# Mutating a nanobody against Hha

The target was the hemolysin expression modulator Hha from Enterobacterales.

Target sequence: MNKLDWLLKLRQCQRIDTLEKIIEYHKYNETGASQDEAFYSAVDHRLAELTVGRNFDKVPASVWSLVK

Starting nanobody, numbered sequentially along the chain: QVQLVESGGGLVQAGGSLRLSCAASGFTNSVGIYGWYRQAPGKQRELVAAIRRYGTTIYGDSVKGRFTISRGNAKNTVYLQMNSLSVEDTAVYYCARTAGGDYSRSDESNYAYWGQGTQVTVSS

Predicted complex (target, then binder):
Amino acid sequence: MNKLDWLLKLRQCQRIDTLEKIIEYHKYNETGASQDEAFYSAVDHRLAELTVGRNFDKVPASVWSLVK
Amino acid sequence: QVQLVESGGGLVQAGGSLRLSCAASGFTNSVGIYGWYRQAPGKQRELVAAIRRYGTTIYGDSVKGRFTISRGNAKNTVYLQMNSLSVEDTAVYYCARTAGGDYSRSDESNYAYWGQGTQVTVSS
């Protein structure tokens, strides 16, 4: 799956605590419990979206200052 | 303000090792990607290694198996362990960081913050 594929799946997630559970599940249960560049890029993109409550095609640099 | 400071560069004999450190300060988020880049005289700057906060890493082909990127416990320090050095590794090494985590680690233009660089010189 590429980044966009992962992002579209992660957009079903509406809460940061749900996103954290998805990250934990992926880390321990996917065959690639390895370096999945597309997954982690999409996770951080979705975290930014959930932080400010809106979707982006590309997360603006100013939004990253609001992400913990 | 935000700052990246490299240390650990110097002169080393071929076959030897060096460990570079990058101290990061002033960043408000933990999702930024850290990269090490290097530039030899007359060459384009090239990716050496990069690491996400989740611990996943990538390496340039010429350093795979010899170099290791890692993060310190506080996650504000990034290291580059360089083993089996050769004269071709002579370069200025730069620590770099992206603004966020949704970027490709190998695209130099995504790195918004750069240190001043530290010289590594490998003698034969």

All structures and binding effects described here came from computation rather than measurement.

## CDR1 and the CDR2 turn

The first mutation was S30R in CDR1, where the binder's serine hydrogen-bonded to the backbone of Hha K68. As a variant of the starting design, S30R was predicted to be a stronger binder, and it was kept. The arginine preserved the hydrogen bond and also lay against K68, while binder N29 gained contact with Hha V67. A closer fit to the target's C-terminus probably accounted for the gain.

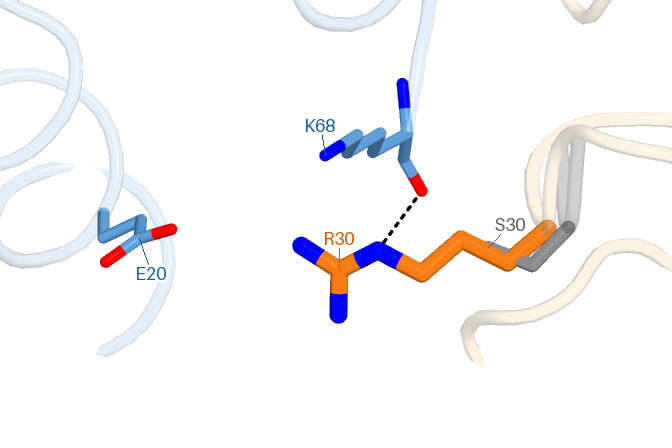
S30R beside Hha E20 and K68, with the old side chain in gray, the new one in orange and target residues in blue. Dashes in these pictures mark polar contacts in a single prediction; the text goes by what most predictions agree on, which may be fewer bonds.

G55A added a methyl group to a CDR2 glycine that had no lasting contact with Hha. With it present, the binder's hold was expected to loosen relative to the best design so far. The alanine found no stable partner either, and binder R30 lost its hydrogen bond to Hha K68. Local contacts did not explain the result, though alanine may have restricted the turn.

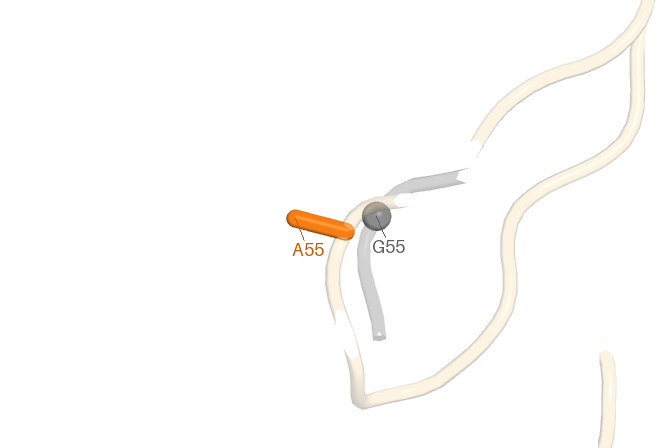
G55A, with no Hha residue near enough to be drawn.

N29D put a negative charge on a CDR1 residue that hydrogen-bonded to the backbone of Hha W64 and rested against V67. In the prediction, this variant looked like a far worse binder than the best design so far. The aspartate only grazed Hha W64, S65 and V67, and neighboring CDR1 contacts fell away, although CDR2 gained some. Aspartate lacks the amide donor of asparagine, which may have mattered in this setting.

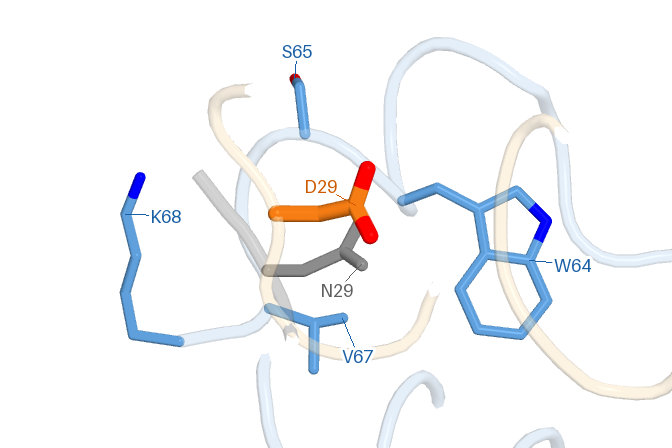
N29D with Hha W64, S65, V67 and K68.

V31I enlarged a CDR1 valine that sat against Hha D44, W64 and V67. Introduced into the best design so far, it impaired predicted binding. The isoleucine still touched D44 and W64, but binder positions 29 and 31 both lost Hha V67, and R30 lost its bond to Hha K68. The extra bulk may have nudged the loop away from the target's tail.

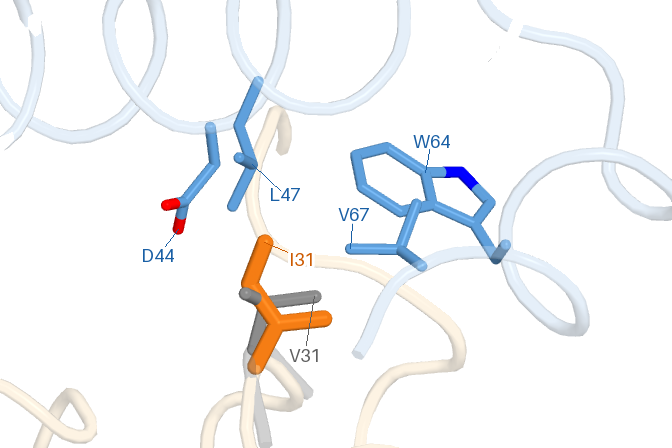
V31I with Hha D44, L47, W64 and V67.

## CDR2 and CDR3 against the Hha helices

Y54I+T56V+G100L+S104K altered both loops. Binder Y54 lay against Hha I23, Y40 and D44 and hydrogen-bonded to D44, while T56 touched Hha Y40. In CDR3, G100 and S104 only brushed Hha W64 and E37, respectively. When assessed, the variant was predicted to bind far less strongly than the best design so far. No reliable complex emerged, so new contacts could not be assigned. Losing the tyrosine was one plausible cause, but this variant could not separate the mutations.

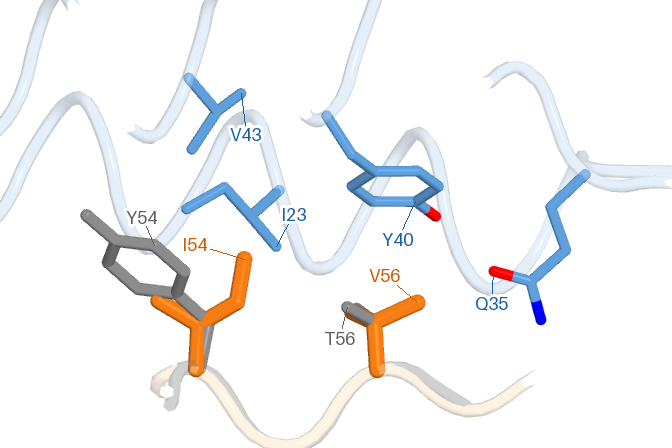
Y54I+T56V with Hha I23, Q35, Y40 and V43, the old binder being laid onto the new pose.

A99F+G100S+D102Q+R105H was confined to CDR3. A99 and G100 grazed Hha W64, and R105 formed a salt bridge with Hha E37. Binder D102 nestled against Hha H45, V59 and W64, its backbone hydrogen-bonding to K3 and S41. Compared with the best design so far, the variant's computed binding was judged far worse. Its position on Hha was uncertain. Removing charges and crowding the loop could each have contributed.

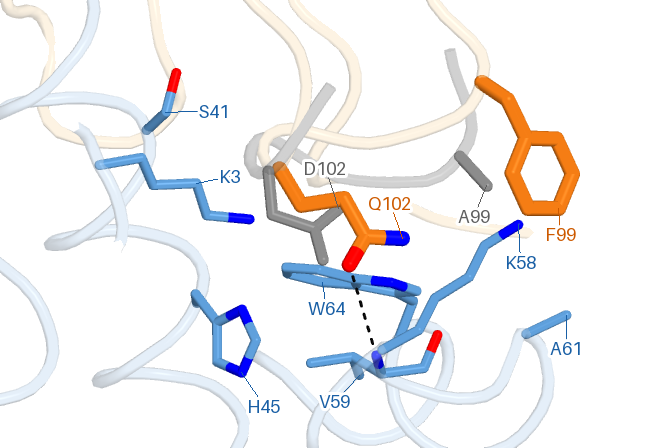
D102Q+A99F with Hha K3, S41, H45, K58, V59, A61 and W64.

R52K exchanged one positive side chain for another in CDR2, where the arginine formed a salt bridge with Hha E37 and lay along Y40 and S41. As a variant of the best design so far, R52K was a weaker binder in the model. The lysine paired with Hha D44 instead, and binder R53 and Y54 lost their contacts with that residue. Charge alone was apparently insufficient without arginine's reach and flat guanidinium group.

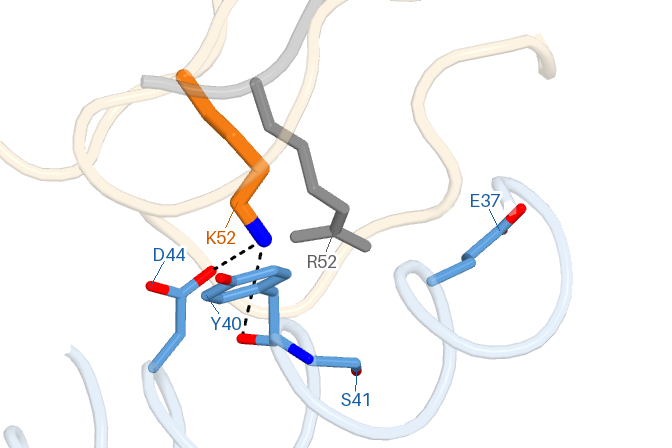
R52K with Hha E37, Y40, S41 and D44.

Y54D replaced the CDR2 tyrosine that covered Hha I23 and Y40 and hydrogen-bonded to D44. With this mutation present, the binder's hold was predicted to loosen greatly. The model settled on no dependable arrangement. A likely reason was that aspartate both removed the aromatic surface and brought a negative charge near Hha D44.

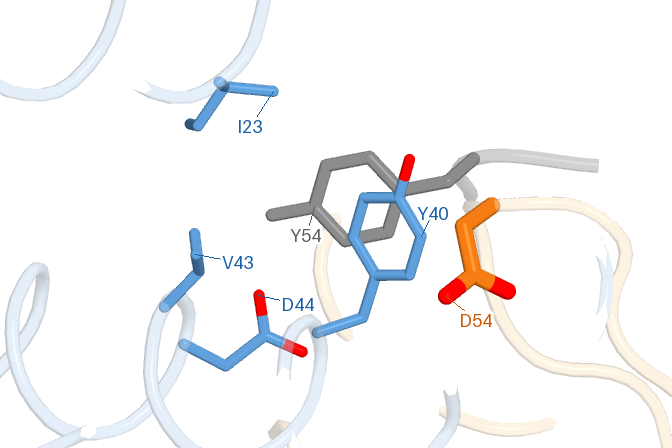
Y54D with Hha I23, Y40, V43 and D44.

R52V substituted a short, branched side chain for the arginine that contacted Hha E37, Y40 and S41. The modelled variant looked like a far worse binder than the best design so far, and it could not be placed with confidence. Valine offered neither charge nor reach toward this acidic patch, which would explain why it fared worse than lysine.

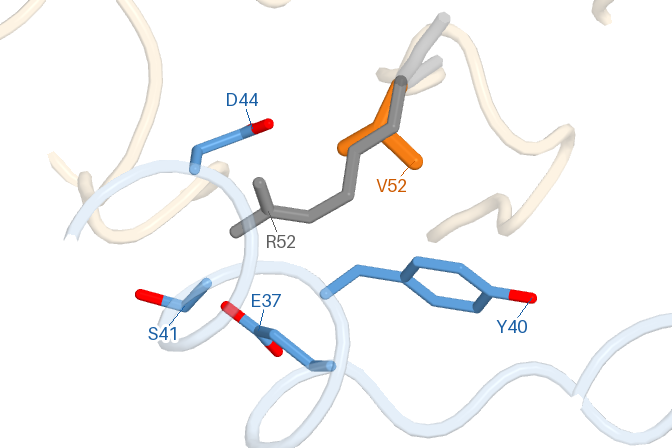
R52V with Hha E37, Y40, S41 and D44.

G100I added a hydrophobic side chain to the CDR3 glycine that skimmed Hha W64. Introduced into this binder, it severely impaired predicted binding. There was no trustworthy structure to inspect, but the loop may have needed glycine's small size or backbone freedom. The earlier combinations containing leucine or serine here were consistent with that reading.

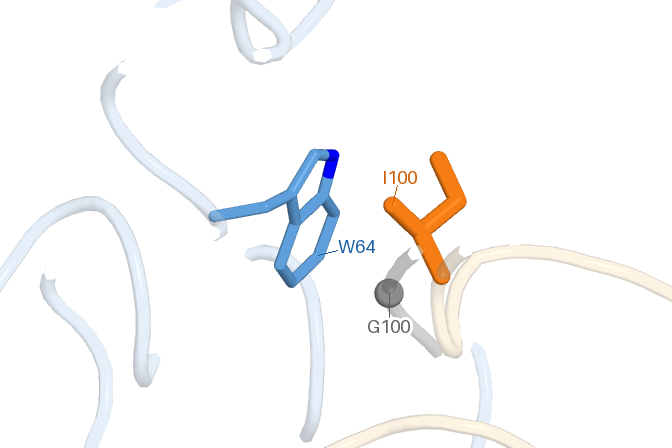
G100I beside Hha W64.

D102N neutralized the CDR3 aspartate that lay against Hha H45, V59 and W64 and bonded through its backbone to K3 and S41. On assessment, the variant was expected to bind far less strongly than the best design so far, which still carried only S30R. Its binding mode was unresolved. Because asparagine is nearly the same size, the result pointed to the charge, which had formed a salt bridge with Hha K3 in the starting design.

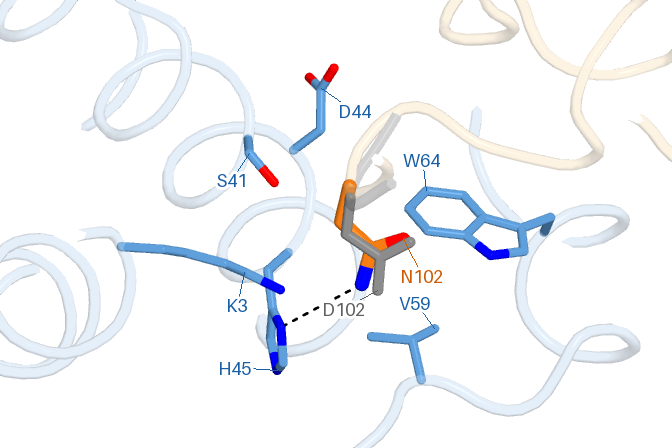
D102N with Hha K3, S41, D44, H45, V59 and W64.

## CDR1 and CDR2 around Hha W64 and Y40

N29D+V31I+G55A+T56P changed CDR1 and CDR2 together. Binder N29 bonded to the backbone of Hha W64 and touched V67, and V31 met Hha D44, W64 and V67. Binder G55 had no regular partner, while T56 rested on Hha Y40. Weighed against the best design so far, the variant's predicted binding was judged better, and all four mutations were carried forward.

D29 now leaned on Hha W64, and I31 kept all of the valine's partners. A55 and P56 both met Hha Y40, with the proline also reaching S34. Binder R52 added a salt bridge to Hha D44, while R53 left D44 for the K68 backbone, which R30 released. Three of these mutations had been unfavorable alone. Proline may have reshaped the turn so that they fitted, but T56P was never tested alone, so the credit belonged to the combination.

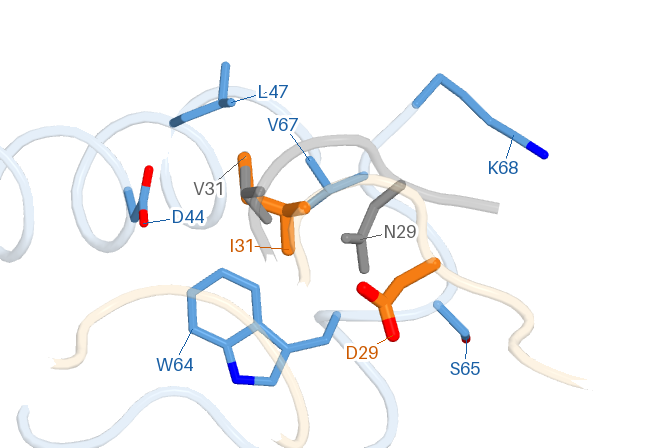
V31I+N29D with Hha D44, L47, W64, S65, V67 and K68.

I58T made a CDR2 residue smaller and more polar at a site in glancing contact with Hha S34 and Q35. As a variant of the new best design so far, it was computed to be a weaker binder. The threonine brushed only Q35, while binder T28 and R30 gained backbone hydrogen bonds to the target's tail. These contacts offered no clear explanation for the decline.

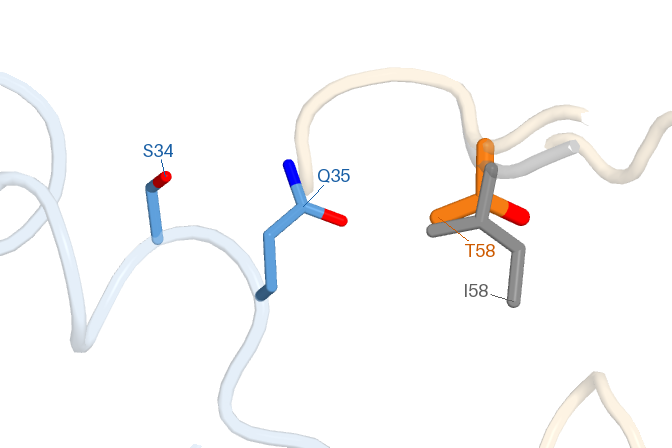
I58T with Hha S34 and Q35.

## The loops facing Hha E37 and D44

S104R placed a positive side chain where a CDR3 serine touched Hha E37. With it present, the binder's hold was expected to loosen. The arginine lay against E37 without forming a salt bridge, and hydrogen bonds gained by binder R30 and D102 did not make up the difference. The cause was unclear, though binder R52 and R105 already paired with E37, perhaps leaving little use for another charge.

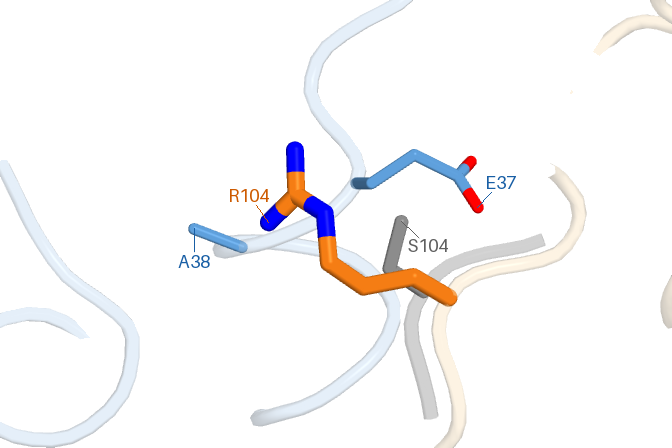
S104R with Hha E37 and A38.

G101M gave a long side chain to a CDR3 glycine that lightly touched Hha D44 and W64. In the prediction, the variant looked like a far worse binder than the best design so far. The methionine pressed against D44, and binder D102 lost contact with Hha W64. A nonpolar group was a poor partner for a carboxylate, and its bulk probably displaced the loop.

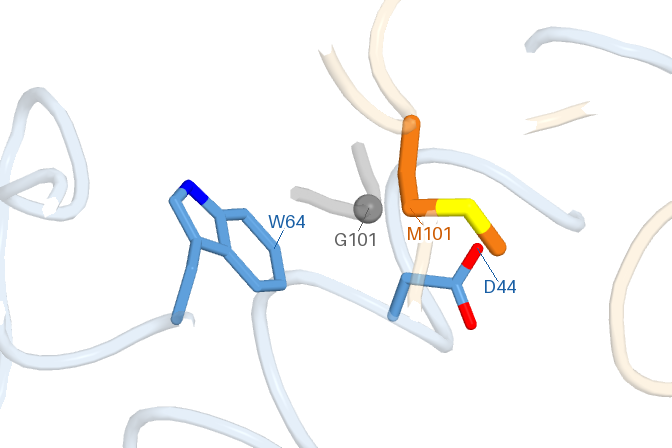
G101M with Hha D44 and W64.

S106T added a methyl group to a CDR3 serine with no persistent target contact. Introduced into this binder, it improved predicted binding and was retained. The threonine made only a faint contact with Hha E37, too little to explain the gain. Its branched side chain may have steadied the loop beside binder R105.

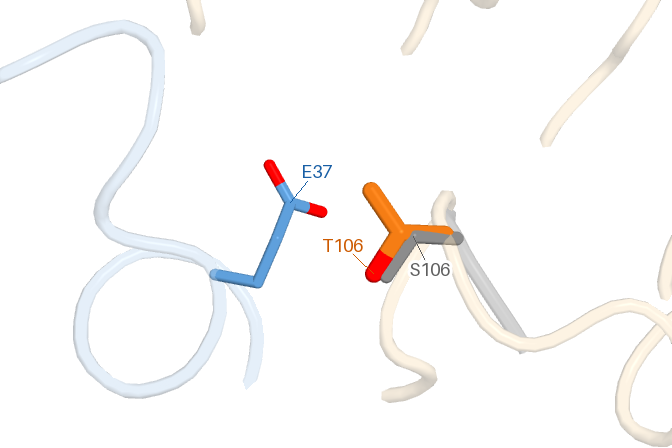
S106T beside Hha E37.

R52H+R53W+Y54E+S104K changed a stretch of CDR2 and one CDR3 residue. Binder R52 formed salt bridges with Hha E37 and D44, lay on Y40 and bonded to its backbone. R53 bonded to the backbone of Hha K68. Y54 touched Hha E20, I23 and V43 and bonded through its own backbone to K27, while S104 met Hha E37. When assessed, the variant was predicted to bind less strongly than the best design so far.

H52 and W53 both hydrogen-bonded to Hha D44, with the histidine against Y40 and the tryptophan against V43 and L47. E54 formed a salt bridge with Hha K27 but approached the like-charged E24. K104 scarcely reached Hha E37, and CDR3 lost contacts with Hha H45, S41 and E37. The new interactions apparently did not repay these losses and that of the arginine's salt bridges, although no single mutation could be blamed.

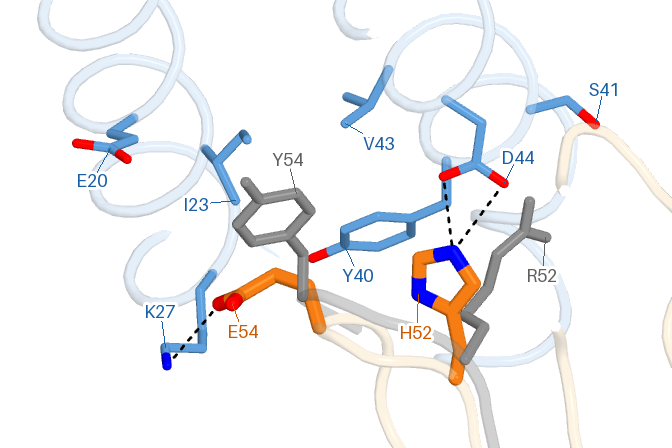
Y54E+R52H with Hha E20, I23, K27, Y40, S41, V43 and D44.

## The whole interface

The best design overall was N29D+S30R+V31I+G55A+T56P+S106T. It was predicted to bind far better than the starting nanobody, and its interface was modelled with confidence.

Final sequence: QVQLVESGGGLVQAGGSLRLSCAASGFTDRIGIYGWYRQAPGKQRELVAAIRRYAPTIYGDSVKGRFTISRGNAKNTVYLQMNSLSVEDTAVYYCARTAGGDYSRTDESNYAYWGQGTQVTVSS

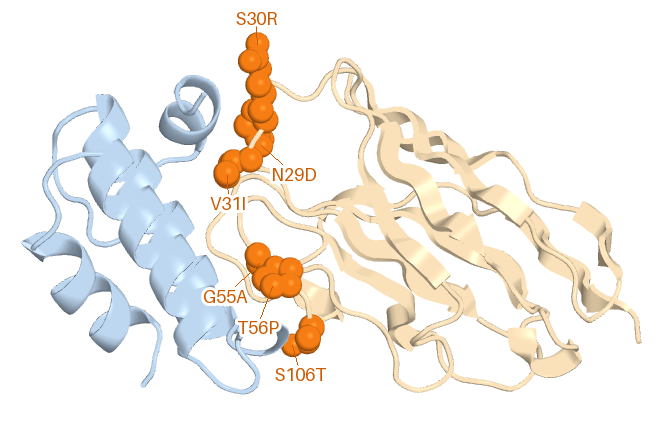
The final complex, with Hha in pale blue, the binder in pale orange and the side chains that differ from the start as orange spheres.

The predictions favored a binder that matched the charges of Hha with side chains of the right reach. Binder R52 spanned Hha E37 and D44, and D102 paired with Hha K3 while lying against H45 and W64. Even conservative replacements at those two positions were disfavored. Binder R105 also paired with Hha E37, although it was never mutated alone.

Around these charges, the models favored tyrosine at binder position 54 against Hha I23 and V43, compact residues at 55 and 56 against Hha Y40, and an aliphatic residue at 31 against Hha W64. D29, I31, A55 and P56 were favored as a set. Arginine at 30 and threonine at 106 each helped when introduced, despite having no firm contact in the final model.

The predictions argued against bulk at binder G100 and G101, an acidic residue at 54, threonine at 58, added positive charge at 104, and loss of charge at 52 or 102.